# Designing a minibinder against an Asgard shikimate kinase

The target was shikimate kinase from the Asgard group.

Target sequence: MKFLMIFGPAAVGKMAVGFELAQMTGFKVFHNHMTIEPLIRIFPHGSPHFKRLDKEFRFRIFEEAAISDLKGLIFTMVWALGIKADEDYVTEIVNIFSAQDIETNFVELEADQKIRLERNKTRLRLEEKPSKRDLEWSEDSVKKMDRDYRLNSSPTQPFEYSPNYIKINNTYLSASETAKLIKKHFNI

Starting binder: MSASDFKGMSLSELLAEFARRMQEAKAVANSDLSPEEKRQRLLELYEQLYRILSLAFGFLDDGPNVSDADQQEMYRFWDWFDDFEFLYIKR

Co-folded model of the target and the binder:
């Protein structure tokens, strides 16, 4: 089986690309929150008990996937680069798969902040024009995440965690076009 | 808590419910409420948003009755949900 980790900043389309790639490959998407439902009924979100069990359930799913007959598994996250806790978390996941001789395939997505701001404004279902307050909030969240965290690599701080990696600027690409580049690069 | 409120809704109704609560979450995040009040209100909305998405994605499991447009909206909502969690719930 193959394992992919897709990461990138707010509104870059991590899940949309993940689902398009899954449709092309027969891989499964592991949603970051699939483990929350049993816990939410018992423990307050953010409590130590919730945090431990949420991680344990997620990691047990990774362990079972690594020894399974699945074609592949796609995991998405926001990775705060340079934060030790985030890197340690990624390393723990990588070690589960490498113990089964499964190499992790890393995908970094990036896009111009202007375009990510436009993506974050989408209100297809409501058919209402966004209010001035809605527009201000949307810009604040994307800008706040970009300001407060390093969410993409750069020429001065390149991604050096693994050579098994592709970085794709999807500013002018659809989720499908982005997924095709990923598929081609990793020959999956 | 509110799981029974969403039971039996169509996919279109679930997506409309998600969009409405997404706007409420935006309003709470941008409000003058104290940090503790914001956290409590945002956690309640987070749980409701999660339940709506879980039900909506169940329609994909039931086969090909989901239009391409609805499917793409579901992907965008899930991306937004993950970004919301990163910014307001886990940090």
């Amino acid at each position: 089986m193959k394992f992919l980790m897709i990461f990138g900043p707010a509104a870059v389309g991590k899940m949309a690309v993940g689902f398009e790639l899954a449709q092309m490959t027969g891989f499964k998407v592991f949603h970051n929150h699939m483990t929350i439902e049993p816990l939410i009924r018992i423990f307050p979100h953010g409590s130590p008990h919730f945090k431990r069990l949420d991680k344990e359930f997620r990691f047990r799913i990774f362990e079972e996937a690594a020894i399974s007959d699945l074609k592949g598994l796609i995991f998405t996250m926001v990775w705060a680069l340079g934060i030790k806790a985030d890197e340690d978390y990624v390393t723990e996941i990588v070690n589960i798969f490498s113990a089964q001789d499964i190499e992790t395939n890393f995908v970094e997505l990036e896009a111009d902040q202007k375009i990510r701001l436009e993506r974050n404004k989408t209100r297809l279902r409501l058919e209402e024009k966004p209010s001035k307050r809605d527009l201000e909030w949307s810009e604040d969240s994307v800008k706040k995440m970009d300001r407060d965290y390093r969410l993409n690599s750069s020429p001065t701080q390149p991604f050096e965690y693994s050579p098994n990696y592709i970085k794709i600027n999807n500013t002018y690409l659809s989720a499908s076009e982005t997924a095709k580049l990923i598929k081609k690069h990793f020959n999956i | 808590m509110s799981a029974s409120d969403f039971k039996g809704m169509s996919l279109s109704e679930l997506l409309a419910e998600f969009a409405r609560r997404m706007q409420e979450a935006k309003a709470v995040a941008n409000s003058d409420l104290s940090p503790e009040e914001k956290r409590q209100r945002l956690l309640e909305l987070y749980e409701q948003l999660y339940r709506i998405l879980s039900l909506a994605f169940g329609f994909l499991d039931d086969g090909p009755n989901v239009s391409d447009a609805d499917q793409q909206e579901m992907y965008r909502f899930w991306d937004w949900f993950d970004d919301f969690e990163f910014l307001y719930i886990k940090r």

All the structures and outcomes here came from computation, and none was measured in a laboratory.

## The target's Glu37, Met145 and Ala10

We began by changing binder arginine 51 to asparagine and leucine 87 to glutamate. Arg51 had formed a salt bridge with target Glu37, while Leu87 rested against target Ser141, Lys144 and Met145. Against the starting design, the pair was predicted to leave a poorer binder. No reliable pose emerged, perhaps because it sacrificed both a charge pair and a hydrophobic contact.

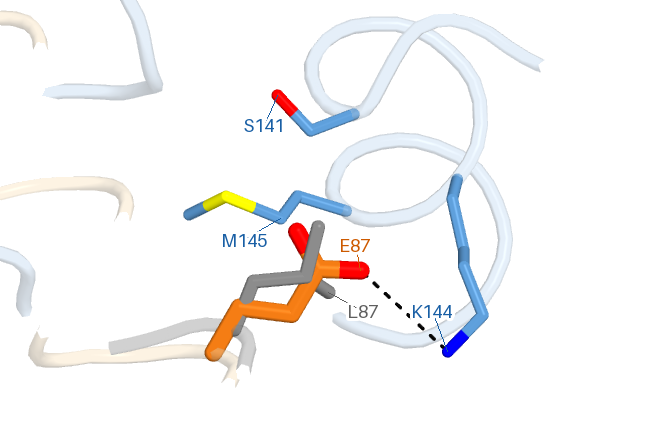
Leucine 87 to glutamate beside target Ser141, Lys144 and Met145, with the old side chain gray, the new one orange and target residues blue. These views use one predicted model apiece and draw its polar contacts as dashes; the description keeps to bonds found in a majority of the models.

Next came serine 12 to valine, aspartate 83 to alanine and phenylalanine 86 to tyrosine. Ser12 had grazed target Arg125, Asp83 bonded to target Lys14 and the Ala11 backbone, and Phe86 lay against target Val78, Ala80, Met145 and Tyr149. The combination was computed to be strongly unfavorable for binding. Its placement was uncertain, but alanine could not have kept aspartate's polar bonds.

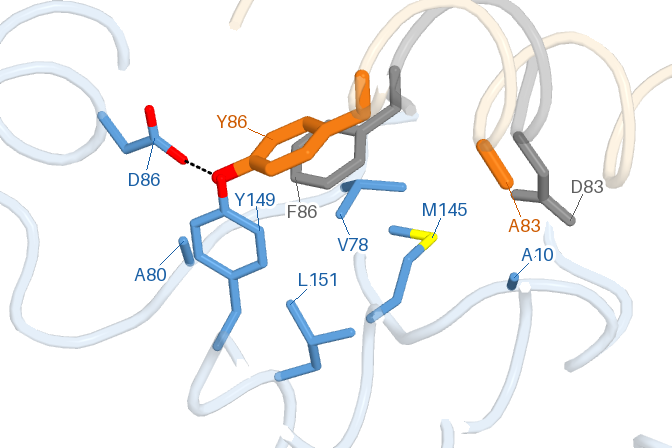
Phenylalanine 86 to tyrosine and aspartate 83 to alanine, near target Ala10, Val78, Met145 and Tyr149.

## Around the target's Phe19 and Arg125

Another variant took arginine 39 to histidine, tyrosine 75 to arginine and tryptophan 80 to arginine. Arg39 had no lasting contact, Tyr75 lay on target Ala16 and Phe19, and Trp80 brushed target Asn120. The predicted affinity roughly equaled that of the starting design, which we kept. In a shifted pose, Arg75 still reached target Phe19 and Arg80 paired with target Asp134, possibly offsetting contacts lost elsewhere.

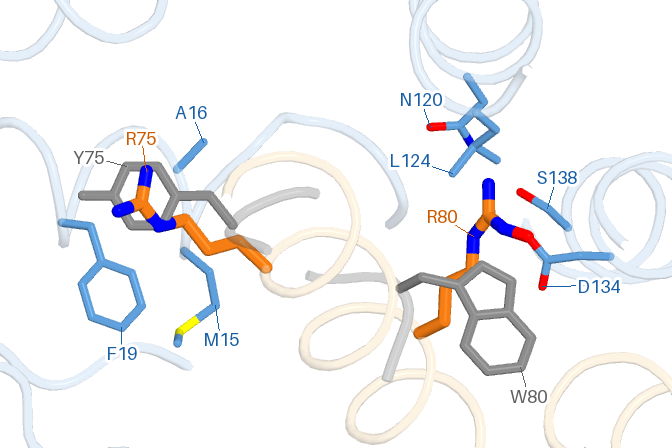
Tyrosine 75 to arginine and tryptophan 80 to arginine, with target Ala16, Phe19, Asn120 and Asp134.

We then tried glutamine 72 to arginine, glutamate 73 to tryptophan and phenylalanine 81 to histidine. The originals had, respectively, hydrogen-bonded to target Glu20, paired with target Arg125 and leaned on target His33. Relative to the working design, still our starting sequence, the model predicted a much poorer binder. Without a dependable pose, the cause remained unclear.

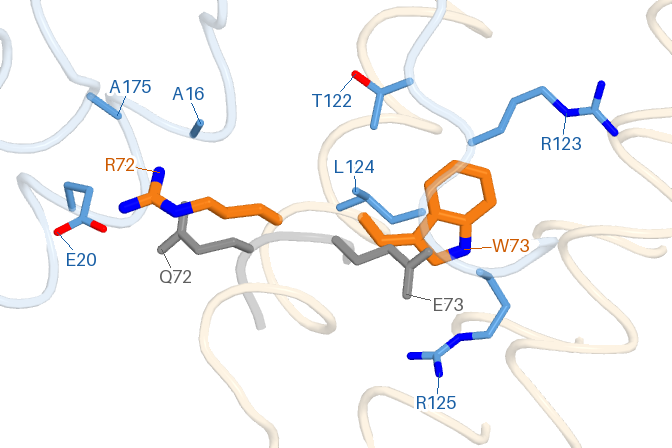
Glutamate 73 to tryptophan and glutamine 72 to arginine, overlaid on the earlier pose near target Glu20 and Arg125.

The following variant combined aspartate 70 to tyrosine, tyrosine 75 to asparagine and tryptophan 78 to phenylalanine. Asp70 had paired with target Arg125, Tyr75 covered target Ala16 and Phe19, and Trp78 met target Met15, His31 and His33. These substitutions were predicted to be highly unfavorable for binding. The model could not settle on a placement; shrinking neighboring aromatics may have removed too much packing surface.

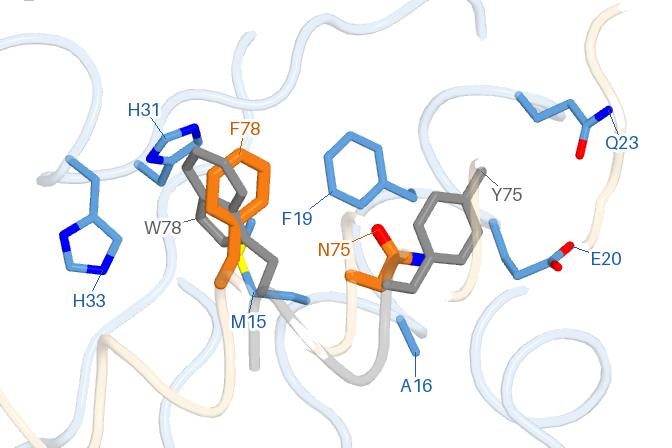
Tryptophan 78 to phenylalanine and tyrosine 75 to asparagine, facing target Met15, Phe19, His31 and His33.

Then we changed glutamate 73 to methionine, phenylalanine 81 to arginine and leucine 87 to lysine, at contacts with target Arg125, His33 and Met145, respectively. The computed affinity trailed far behind the working design's. Again there was no trustworthy pose. Both charges tried at position 87 had now accompanied losses, suggesting a hydrophobic preference, though neither was tested alone.

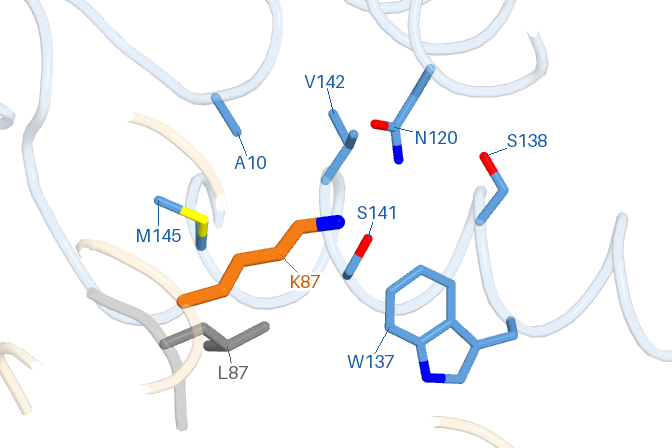
Leucine 87 to lysine, overlaid on the earlier pose near target Trp137, Ser141 and Met145.

We moved to glutamine 23 to tyrosine and aspartate 70 to methionine. Gln23 had only skimmed target Leu126, whereas Asp70 had its salt bridge to target Arg125. Against the working design, the pair was predicted to leave binding essentially unchanged, and was not kept. Tyr23 reached target Thr122 and Met70 found no regular partner, so that salt bridge seemed dispensable or replaceable.

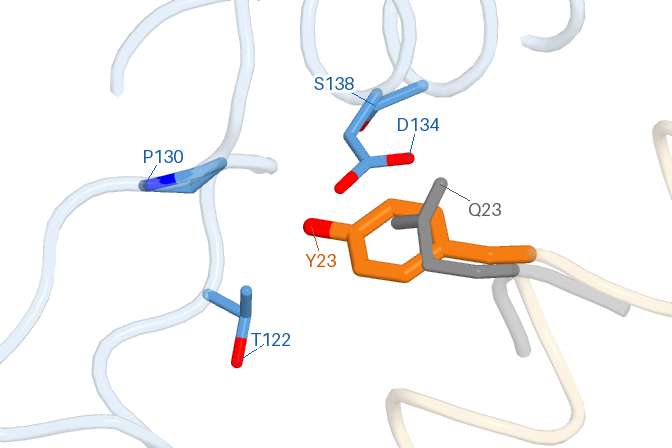
Glutamine 23 to tyrosine near target Thr122 and Asp134, with the old binder overlaid on the new pose.

## The target's Trp137 and its surroundings

Next were lysine 26 to leucine and lysine 90 to arginine. Lys26 had lain against target Trp137, and Lys90 sat near the like charge of target Arg58. The pair was predicted to be favorable for binding, and became the working design. Leu26 touched target Leu124 as well as Trp137, while Arg90, still near Arg58, formed a salt bridge with target Asp54. Either the hydrophobic packing or the charge pair could have outweighed several lost contacts with target His33.

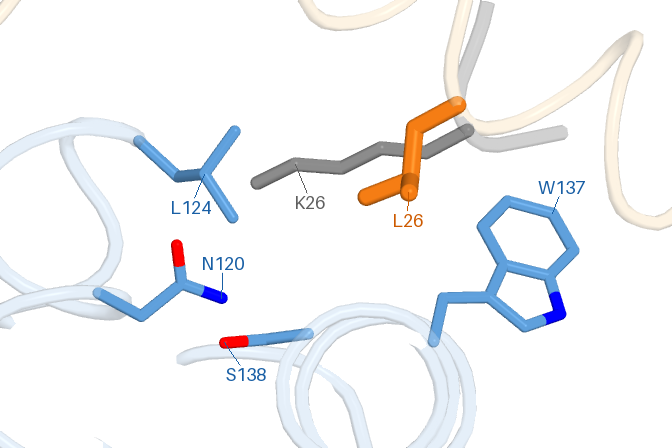
Lysine 26 to leucine, beside target Leu124 and Trp137.

On that background came leucine 26 to valine, arginine 51 to tyrosine and phenylalanine 77 to glutamine. Leu26 had spanned target Leu124 and Trp137, Arg51 paired with target Glu37, and Phe77 grazed target Arg123 and Arg125. The modelled affinity fell far short of the working design's. The shorter Val26 reached only Trp137, Tyr51 gave up the salt bridge, and Gln77 made little contact. Those losses plausibly added up.

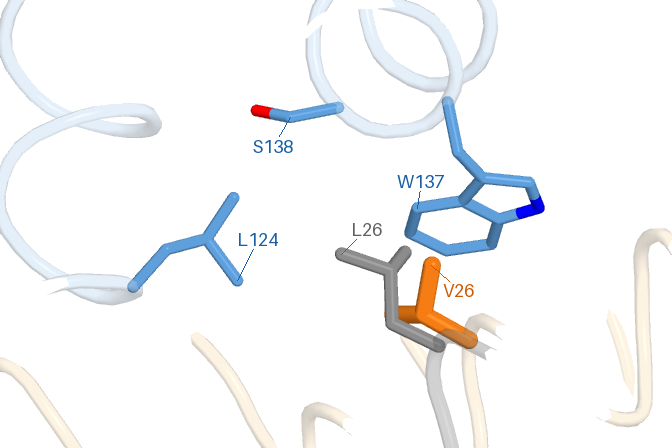
Leucine 26 to valine, with target Leu124, Trp137 and Ser138.

Another variant carried glutamine 71 to phenylalanine, glutamine 72 to methionine and arginine 90 to tyrosine. Gln71 had brushed target Gln23, Gln72 hydrogen-bonded to target Glu20, and Arg90 paired with target Asp54. Compared with the working design, a much poorer binder was predicted. It docked differently, with Phe71 and Met72 on target Met145 and Tyr90 grazing target Arg123. The added hydrophobic surface may have encouraged a competing arrangement.

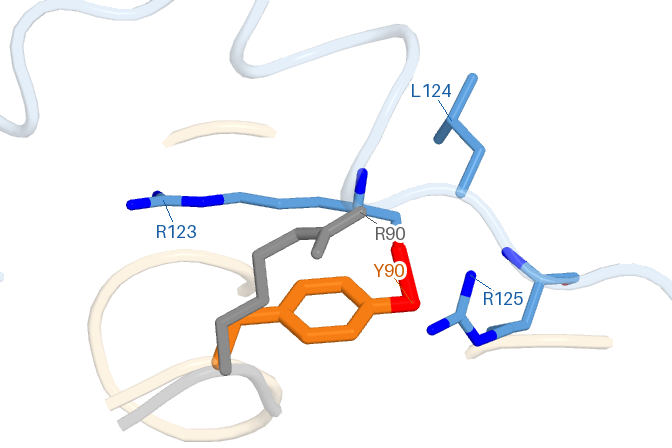
Arginine 90 to tyrosine near target Arg123, Leu124 and Arg125, with the old binder overlaid on the new pose.

## The target's Gly13 and His45 loops

We next changed tyrosine 46 to asparagine, tyrosine 75 to alanine and aspartate 79 to glutamate. Tyr46 had touched target Ile36, Tyr75 covered target Ala16, Phe19 and Glu20, and Asp79 hydrogen-bonded to the target backbone from Lys14 to Ala16. Together they were computed to be about neutral for binding, and were set aside. Asn46 bonded to target His45, Ala75 still met target Phe19, and Glu79 bound target Lys14 and nearby backbone. Backbone NH groups suit a carboxylate, which may explain why either acid fitted.

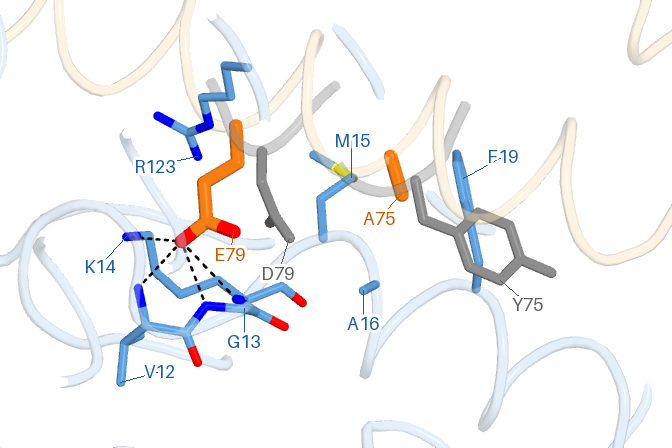
Aspartate 79 to glutamate and tyrosine 75 to alanine, along target Gly13, Lys14, Met15 and Phe19.

Then came alanine 27 to leucine and leucine 43 to tyrosine, which had rested on target Trp137 and His45, respectively. The predicted affinity trailed that of the working design. Both larger residues kept the same partners, so the contacts did not explain the decline.

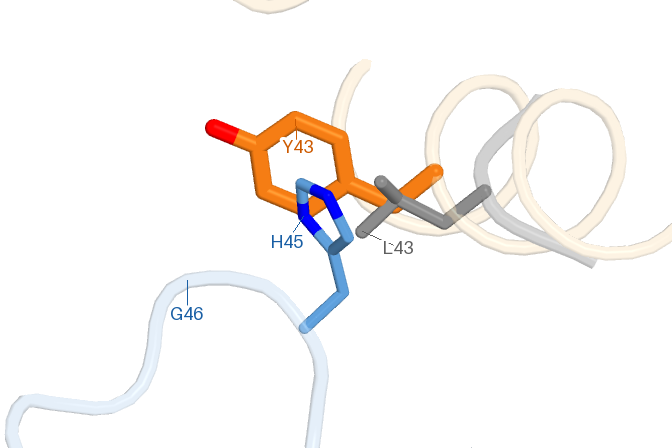
Leucine 43 to tyrosine, beside target His45 and Gly46.

## From the target's Asn120 to Val78

The next substitutions were methionine 22 to leucine, arginine 76 to isoleucine and tryptophan 80 to glutamine. Met22 had touched target Leu124, Arg76 target Thr122 and Arg123, and Trp80 target Arg123 and Leu124. Against the working design, the set was predicted to give a better binder, and we carried it forward. Leu22 and Ile76 made little contact, but Gln80 hydrogen-bonded to target Asn120 and its backbone. That amide pairing may have helped, as may removing a positive charge beside target Arg123.

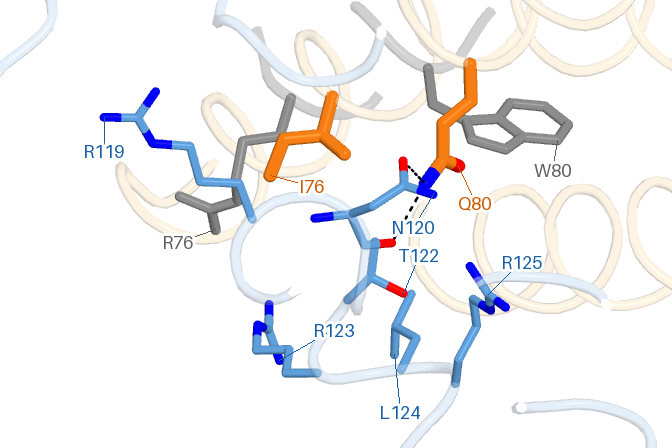
Tryptophan 80 to glutamine and arginine 76 to isoleucine, near target Asn120, Thr122 and Arg123.

From there we tried alanine 27 to methionine, glutamate 73 to asparagine and phenylalanine 86 to isoleucine. Ala27 had touched target Trp137, Glu73 bonded to the backbone of target Leu124, and Phe86 occupied the target's Val78, Met145 and Tyr149 patch. The combination was modelled as strongly unfavorable for binding. The pose shifted, Met27 and Asn73 made little contact, and Ile86 retained only Met145. Loosening several sites at once probably contributed.

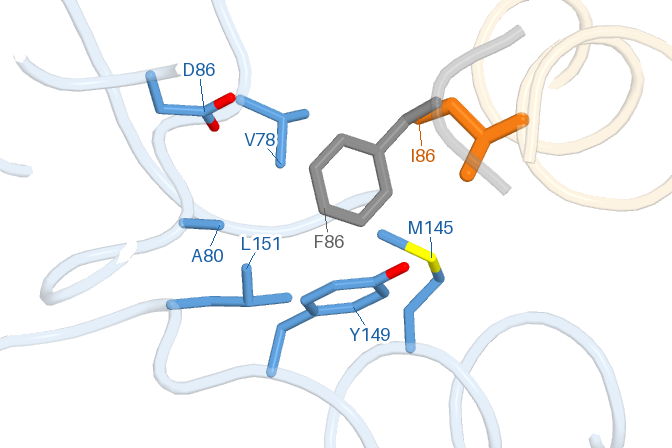
Phenylalanine 86 to isoleucine, among target Val78, Ala80, Met145 and Tyr149.

We also combined aspartate 70 to asparagine, isoleucine 76 to alanine and aspartate 82 to glutamate. Asp70 now lacked a regular partner, Ile76 skimmed target Arg119 and Thr122, and Asp82 hydrogen-bonded to target His33. The expected affinity fell well below the working design's. Asn70 and Ala76 had no persistent contacts, Glu82 bonded to target Thr76 instead, and binder Trp78 lost its bond to target His31. The longer acid may have disturbed this region.

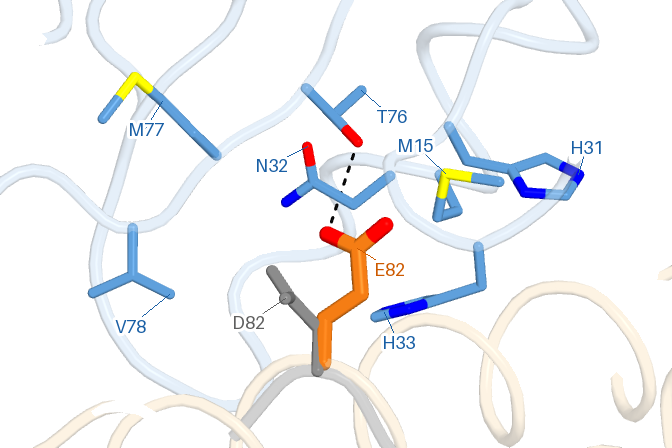
Aspartate 82 to glutamate, near target His31, His33 and Thr76.

## The target's His33 helix and Trp137 face

Next we paired arginine 51 to leucine with phenylalanine 86 to tyrosine. Arg51 had engaged target Glu37 and Ile40, and Phe86 the patch around target Met145. The prediction was a poorer binder than the working design. Leu51 lost contact, while Tyr86 hydrogen-bonded to target Asp86 but left Ala80 and Met145. That new bond apparently could not repay the lost packing and salt bridge.

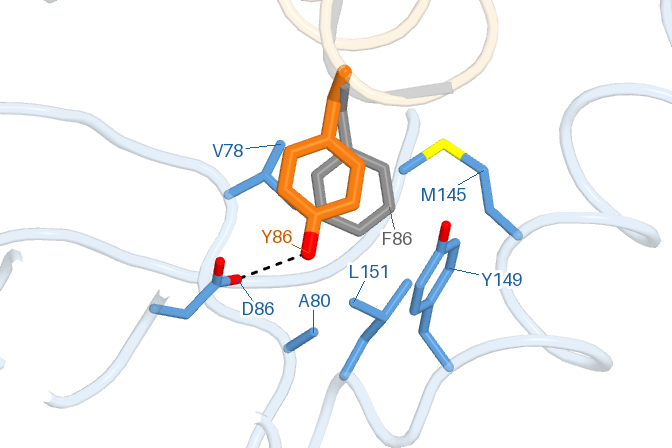
Phenylalanine 86 to tyrosine, with target Val78, Asp86, Met145 and Tyr149.

Then came tyrosine 50 to threonine, phenylalanine 81 to tyrosine and phenylalanine 86 to valine. Tyr50 had lain along target His33, Ile36 and Glu37, Phe81 against target His33, and Phe86 on the Met145 patch. These were predicted to be favorable for binding, and formed the new working design. In a shifted pose, Thr50 added target Ile40, Tyr81 kept His33, and Val86 held target Val78, Met145 and Tyr149. Smaller side chains may have let the binder reseat, though isoleucine's earlier showing at 86 argued against size alone.

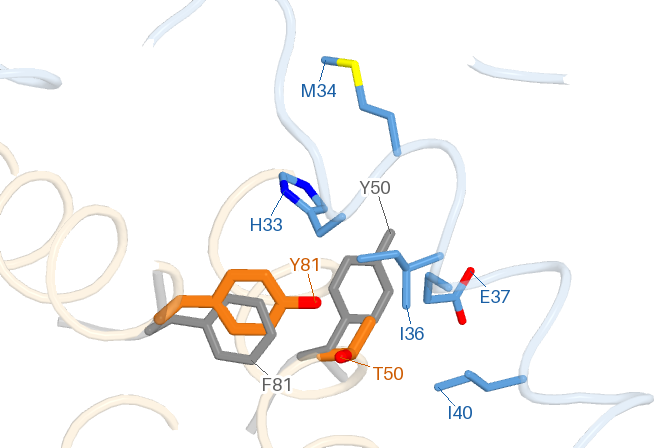
Tyrosine 50 to threonine and phenylalanine 81 to tyrosine, beside target His33, Ile36, Glu37 and Ile40.

We then changed leucine 22 to glutamine, glutamine 23 to glutamate and glutamine 71 to arginine. Leu22 now rested on target Trp137, Gln23 grazed target Glu136, and Gln71 had no regular partner. The computed affinity about matched the working design's, so we kept the latter. Gln22 retained Trp137 and bonded to target Arg125, Glu23 met target Arg133 and Asp134, and Arg71 stayed unengaged. Repulsion from Asp134 may have canceled any gain.

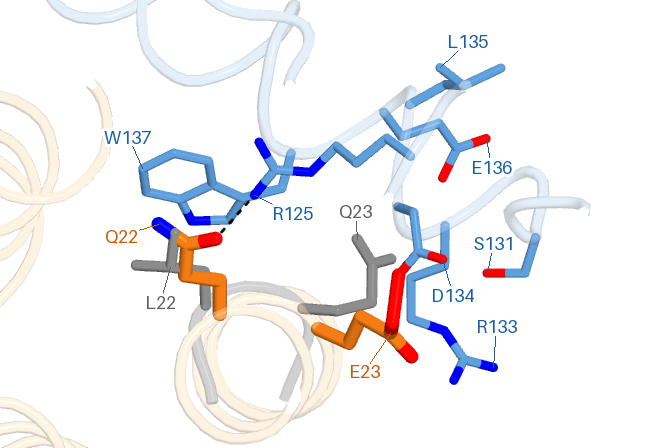
Glutamine 23 to glutamate and leucine 22 to glutamine, near target Arg125, Arg133, Asp134 and Trp137.

## What this target asked of a binder

The best design carried Leu22, Leu26, Thr50, Ile76, Gln80, Tyr81, Val86 and Arg90 as its substitutions. It had a confidently modelled interface and was predicted to bind far better than the start.

Final binder: MSASDFKGMSLSELLAEFARRLQEALAVANSDLSPEEKRQRLLELYEQLTRILSLAFGFLDDGPNVSDADQQEMYIFWDQYDDFEVLYIRR

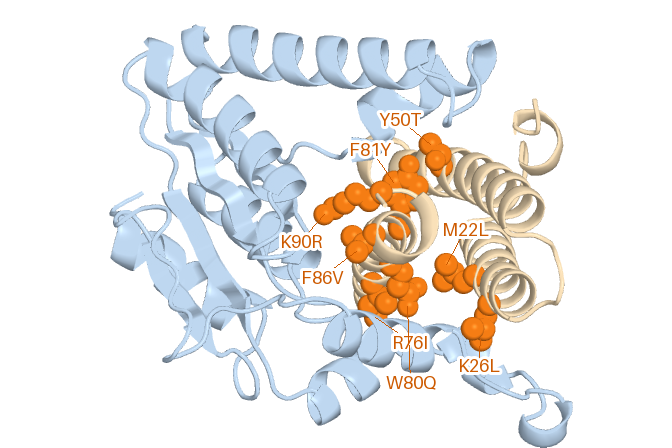
The final complex, with the target pale blue, the binder pale orange and side chains differing from the start as orange spheres.

Because substitutions always came in groups, the preferences at single positions remained inferences. The predictions favored aliphatic side chains on the target's hydrophobic patches: binder Leu26 on Trp137, and binder Val86 and Leu87 around Met145. Beside target His33, they favored the binder's aromatic Trp78 and Tyr81, with compact Thr50 alongside.

Among polar contacts, they favored binder Arg51 opposite target Glu37, Glu73 at the target's Arg123 loop, and Gln80 against target Asn120. They also favored an acid at 79 facing the backbone near target Lys14, and Arg90 within reach of a target aspartate, finally Asp86.

Binder positions 22, 23 and 75 tolerated some variety. The predictions argued against charge at 87, tyrosine at 86, extra bulk at 27, and replacing Arg51 or Glu73. Above all, they favored preserving hydrophobic packing and well-placed polar partners together, since a new contact alone did not ensure a predicted gain.